# An antibody Fv against a DUF2190 protein

The target is a DUF2190 domain-containing protein from Actinomycetes, and the sequence shown may be just one domain of it. The site considered here consists mostly of loops, flanked by strands.

Target sequence: MSNPTFSLGELTRKAGKPVEKFRLVKETEGKIEHAGAEDFPFGVITEAAAPQTGPEDNVLAHGLPEIVRVGTTQRVVNIATDDVITAGAVVYAAADGKVSDQGSIKVGIADRAVKNGLVRVHLFHPSIFAPTAGSPAPTPAEN

Starting Fv: VH: EVQLVESGGGLVKPGGSLKLSCAASGFTIDNDEMSWVRQTPEKRLEWVAMIYGKKGAIYYPDSVKGRFTISRDNAKNTLYLQMSSLRSEDTAMYYCARNDIGTPNKYWGQGTLVTVSA VL: DIQMTQSPASQSASLGESVTITCLASQTIDDDLAWYQQKPGKSPQLLIYAASNLADGVPSRFSGSGSGTKFSFKISSLQAEDFVSYYCQQDYEEIDTFGGGTKLEIK

Co-folded model of the target and the binder:
């Protein structure tokens, strides 16, 4: 029996609430919604989705699927932000599935400065688990 | 529905000043990436100013730095371009533009003409 | 600054033909390239962003490709309304730059 796979650590999930592309998401009871500033995100989405709330045609009426692919592993991905973020900055979870240059939950390292409301992030880069300044730790091997 | 309407263009002598306005509707400008882009009589497109984010980061090319100032008034939902020390090469149609997330210059106004001549 | 070299400056073609327009960047811009159409007397309109993504409502006869420094824009099966001007633009950094433009004329 072959292993069921989603390329590069992508998983499929139902939306528990309307979600927009380029957002961090959290998982609650097997469904996703935008992650908040105090959530360690389950992953990131690049397509919009919304729950089906009626018996028929809700997906067709809204034009959005109920199911979306979620990127859950280290990746380079654009994520929405309202802030000015510079290359190399530590990127944190923020409200509404966005990211910020300040916060409590590290999610990655900015690859380049924000452009067009998106920051390119090395999401889940191992260095976000390193101790704060003054305490060197090796970056875990990536396999 | 997003709309951008420029105004304030006109004829001005070299060395003069002019303030352009871009009235926005259908969105709030307080943290969007917005730009001024001009088109010369030779049909070349040139970016001349950008502002974005709640902190209002501002960028200019060297050709206008020190002479042009972009600003916004969030209460009036209006973007401005203050132009000073105008030169004949500043003659152009001036557009304001707004990005959508992940998408550069998705919305454009119809432009306002600035003519700098003696 | 990143310089964009767009070629050709003008191109003649017939209805139903295909044309390709090229932009070269002076340094890598990954896939951060946009293509615009401008009809006479109108503001530019976005056709393609991120090198290959069609903007909403843009017909599938328009396509873009490339990454790094060399980018191509293609119109398949030219229609009468396609004989207007086209521009590329890099949006890799805060200082945006446009190509010099291509005027497409009916033969």

All structures were computed, and every effect on binding is a prediction drawn from them, not a measurement. Heavy-chain residues carry the prefix H:, light-chain residues L:, and target residues none. Numbering runs sequentially along each chain and follows no antibody scheme.

## The CDR loops of both chains

The starting Fv could not be placed reliably on the target. The first variant changed D to K at position L:32, in CDR-L1. The predicted outcome was a loss of affinity. The mutation reversed a charge, but with neither design confidently docked, no contact could account for the loss.

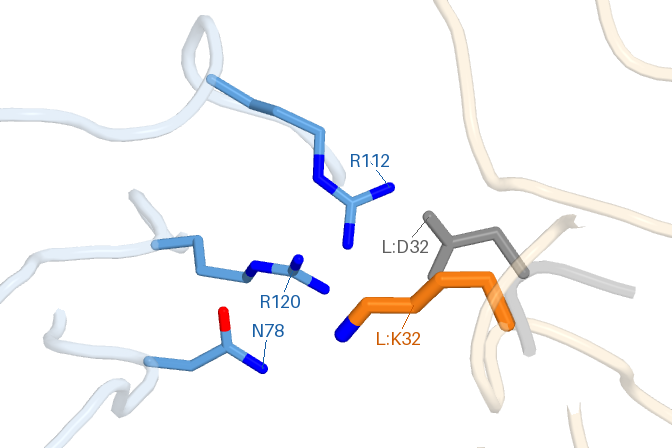
D to K at L:32 near N78, R112 and R120, with the old side chain gray, the new one orange and the target's residues blue. Each close-up shows one of several predicted models, with close polar atoms joined by dashes; the text follows the consensus of the predictions, so the two can differ.

In CDR-L3, D to G at position L:91 was predicted to reduce binding. Glycine removed a carboxylate and allowed more backbone freedom, though the pose stayed too uncertain to show whether either mattered.

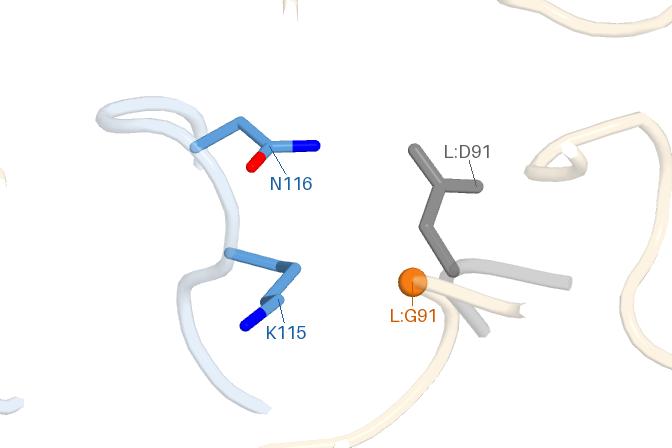
D to G at L:91, with K115 and N116.

With K to Y at position H:54, in CDR-H2, modelled binding deteriorated. A flexible cation gave way to an aromatic ring, again without a dependable structure to interpret.

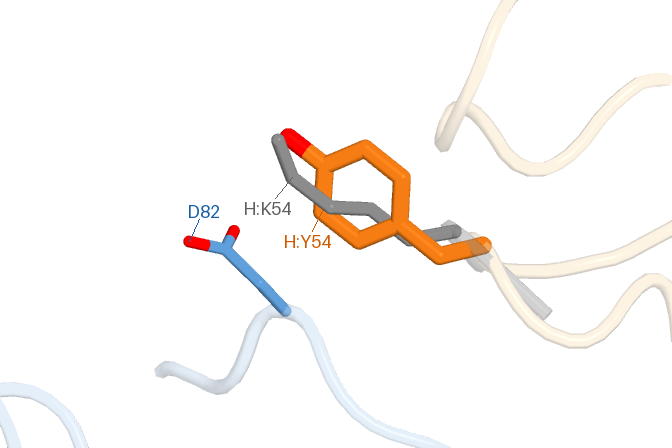
K to Y at H:54, with D82.

A variant combining Y to R at position H:52, I to M at position H:101 and Y to H at position L:92 was expected to associate less readily than the starting design. Its placement was also unresolved, and the three effects could not be separated.

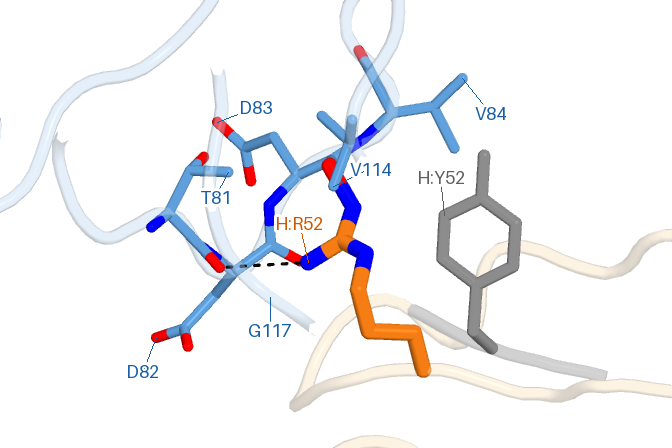
Y to R at H:52, with T81 to V84, V114 and G117.

For Y to L at position H:52 alone, the prediction was little change in affinity. In a binder still lacking a settled pose, this said little about the value of the ring. The starting sequence remained the best design so far.

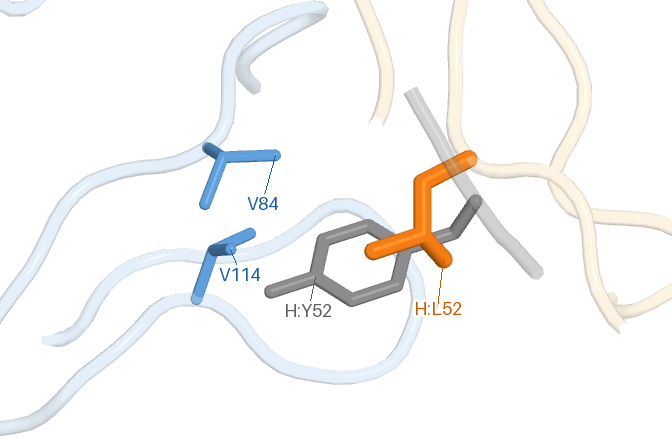
Y to L at H:52, with V84 and V114.

## The backbone around V114

In CDR-L3, E to Q at position L:94 was predicted to boost binding greatly. A defined pose emerged, in which L:Q94 hydrogen-bonded to the backbone of V114. Glutamine is about the size of glutamate, but its neutral amide can donate a hydrogen bond to a backbone carbonyl, which a carboxylate cannot. That difference plausibly helped seat the loop. The mutation was carried forward.

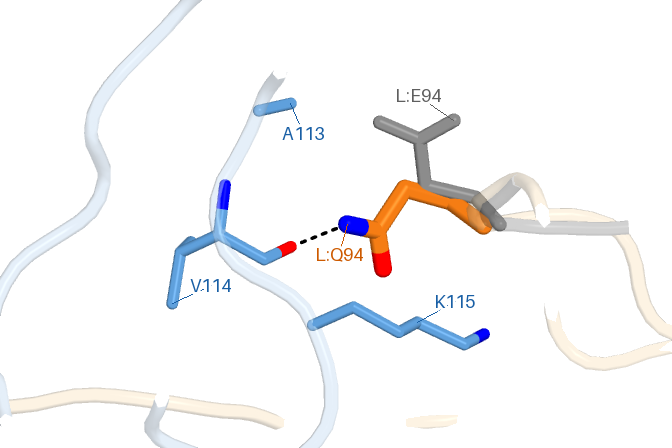
E to Q at L:94, with A113, V114 and K115.

With Y to W at position H:52, G to R at position H:102 and Q to Y at position L:94, computed binding deteriorated sharply. The pose was no longer reliable. Beforehand, H:Y52 had hydrogen-bonded to the backbone of T81 and D83 and rested against D83, V84 and V114. H:G102 had made a main-chain hydrogen bond with N116, and L:Q94 had held V114. Larger side chains may have crowded these close approaches, but no single mutation could be blamed.

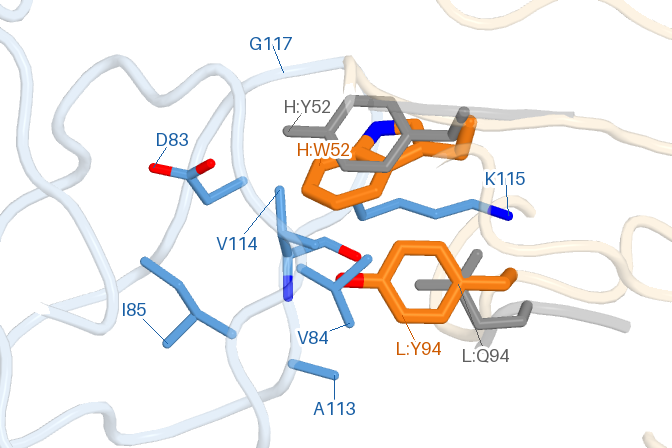
Y to W at H:52 and Q to Y at L:94, laid onto the earlier design's pose, with D83 to I85, A113 to K115 and G117.

## CDR-H3 and the region of N116

The variant with N to S at position H:99 was expected to associate about as readily as the best design so far. Asparagine had only grazed N116 and G117, and the shorter serine grazed N116 alone. Elsewhere, H:E33 gained a salt bridge with K115, while packing was lost between H:I101 and G117 and between L:D91 and K115. These shifts may have offset each other. The mutation was not retained at this stage.

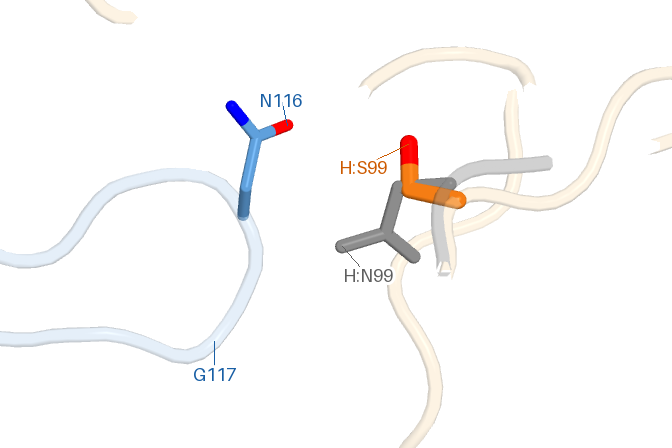
N to S at H:99, with N116 and G117.

For T to I at position H:103, a loss of affinity was predicted. Both side chains merely brushed N116, so isoleucine found little surface to bury. H:Y52 gained packing against G117 and L:D91 lost its packing against K115, but these changes did not clearly explain the result.

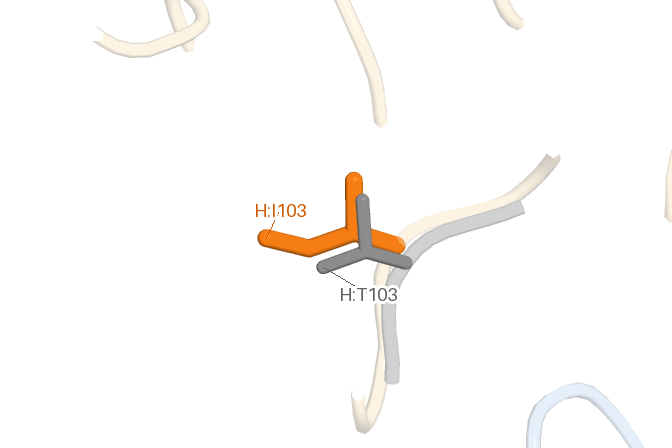
T to I at H:103, with no target residue close enough to be drawn.

Together, I to L at position H:101, D to N at position L:32 and Y to W at position L:92 were predicted to reduce binding severely. The model lost its defined pose. H:I101 had fitted against A80, G117 and L118, L:D32 had formed a salt bridge with R112, and L:Y92 had lightly touched that arginine. Neutralizing the aspartate was a plausible cause, although the altered shapes of the other two residues could equally have contributed.

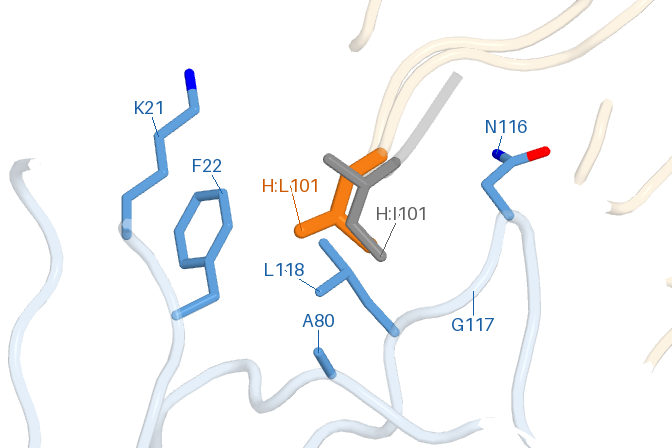
I to L at H:101, with K21, F22, A80 and N116 to L118.

## The basic residues R112, K115 and R120

With N to D at position H:31, D to G at position L:30 and D to N at position L:91, modelled binding fell steeply. Here too the binder could no longer be placed with confidence. H:N31 had lain against D82, L:D30 had paired with R112, and L:D91 had packed and formed a salt bridge with K115 while hydrogen-bonding to N116. The variant thus added an acid beside an acidic target residue and removed acids facing basic ones. Poorer charge matching was a reasonable inference for the set as a whole.

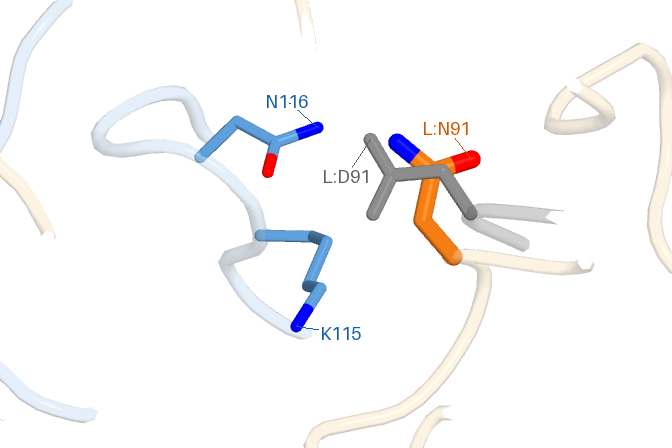
D to N at L:91, with K115 and N116.

The variant with D to E at position L:30 was expected to associate more readily than the best design so far. Aspartate had formed a salt bridge with R112, whereas glutamate engaged both R112 and R120. The extra methylene apparently gave the same charge enough reach to serve both arginines. This mutation joined L:Q94 in the best design so far.

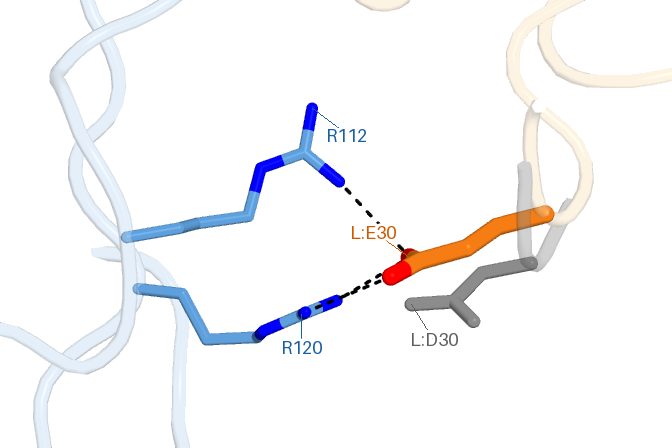
D to E at L:30, with R112 and R120.

## The heavy chain between D82 and G117

For E to T at position H:33, Y to F at position H:52 and N to S at position H:99, the predicted outcome was a gain of affinity. H:E33 had hydrogen-bonded to the backbone of N116, whereas threonine only skimmed N116 and G117. Lacking the hydroxyl, H:F52 gave up the hydrogen bonds to the backbone of T81 and D83. Its ring stayed against D82, D83 and V114, and exchanged V84 for G117. H:S99 again made only slight contact with N116.

Smaller side chains and one fewer charge may have eased the fit, but the contacts alone did not explain the gain. The serine had made little difference on its own earlier, and neither of the other mutations was isolated. All three were carried forward.

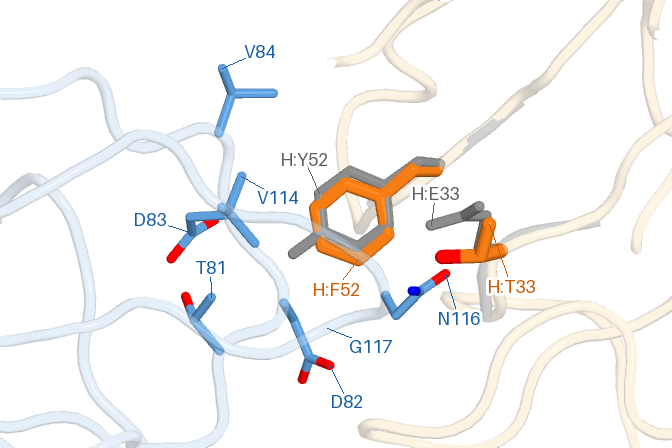
Y to F at H:52 and E to T at H:33, with T81 to V84, V114, N116 and G117.

In CDR-H2, Y to R at position H:59 was predicted to reduce binding markedly. Either residue made only glancing contact with V84. However, H:F52 lost its packing against D82, D83 and G117, and a new salt bridge between L:D32 and K115 evidently did not compensate. The tyrosine may have supported the position of its loop, so that replacing it disturbed a neighbor's fit.

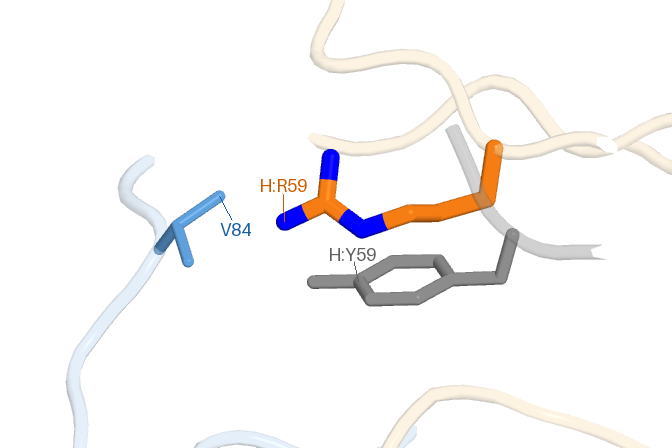
Y to R at H:59, with V84.

## The assembled interface

The best design overall carried L:E30, L:Q94, H:T33, H:F52 and H:S99. It was predicted to bind far better than the starting Fv, and its modelled interface was moderately confident.

Final Fv: VH: EVQLVESGGGLVKPGGSLKLSCAASGFTIDNDTMSWVRQTPEKRLEWVAMIFGKKGAIYYPDSVKGRFTISRDNAKNTLYLQMSSLRSEDTAMYYCARSDIGTPNKYWGQGTLVTVSA VL: DIQMTQSPASQSASLGESVTITCLASQTIEDDLAWYQQKPGKSPQLLIYAASNLADGVPSRFSGSGSGTKFSFKISSLQAEDFVSYYCQQDYEQIDTFGGGTKLEIK

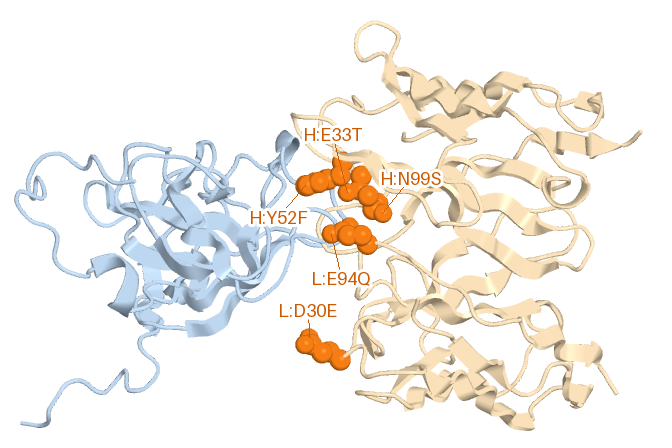
The whole final complex, with the target pale blue, the binder pale orange and the side chains that differ from the start as orange spheres.

The predictions favored acidic light-chain residues opposite the target's basic ones: L:E30 reaching R112 and R120, L:D32 at R112, and L:D96 at K115. At L:94 they favored a neutral amide, directed at the backbone of V114. The rest of CDR-L3 added hydrogen bonds, from the main chain of L:D91 and L:E93 to K115, from that of L:Y92 to R112, and from L:D91 to N116.

On the heavy chain, the favored design met the acidic loop with a neutral donor, H:N31, at D82, and a cation, H:K54, at D83, whose backbone also bonded to that of D82. Hydrophobic packing came from H:F52 against D82, D83, V114 and G117, and from H:I101 against A80 and L118. The backbone of H:G102 paired with that of N116.

The predictions disfavored lysine at L:32, glycine at L:91, tyrosine at H:54, isoleucine at H:103 and arginine at H:59, the last two despite minimal direct contact. More tentatively, because the mutations came in groups, they argued against neutralizing the light-chain acids that face R112 and K115, or adding bulk at H:52, H:102 and L:94.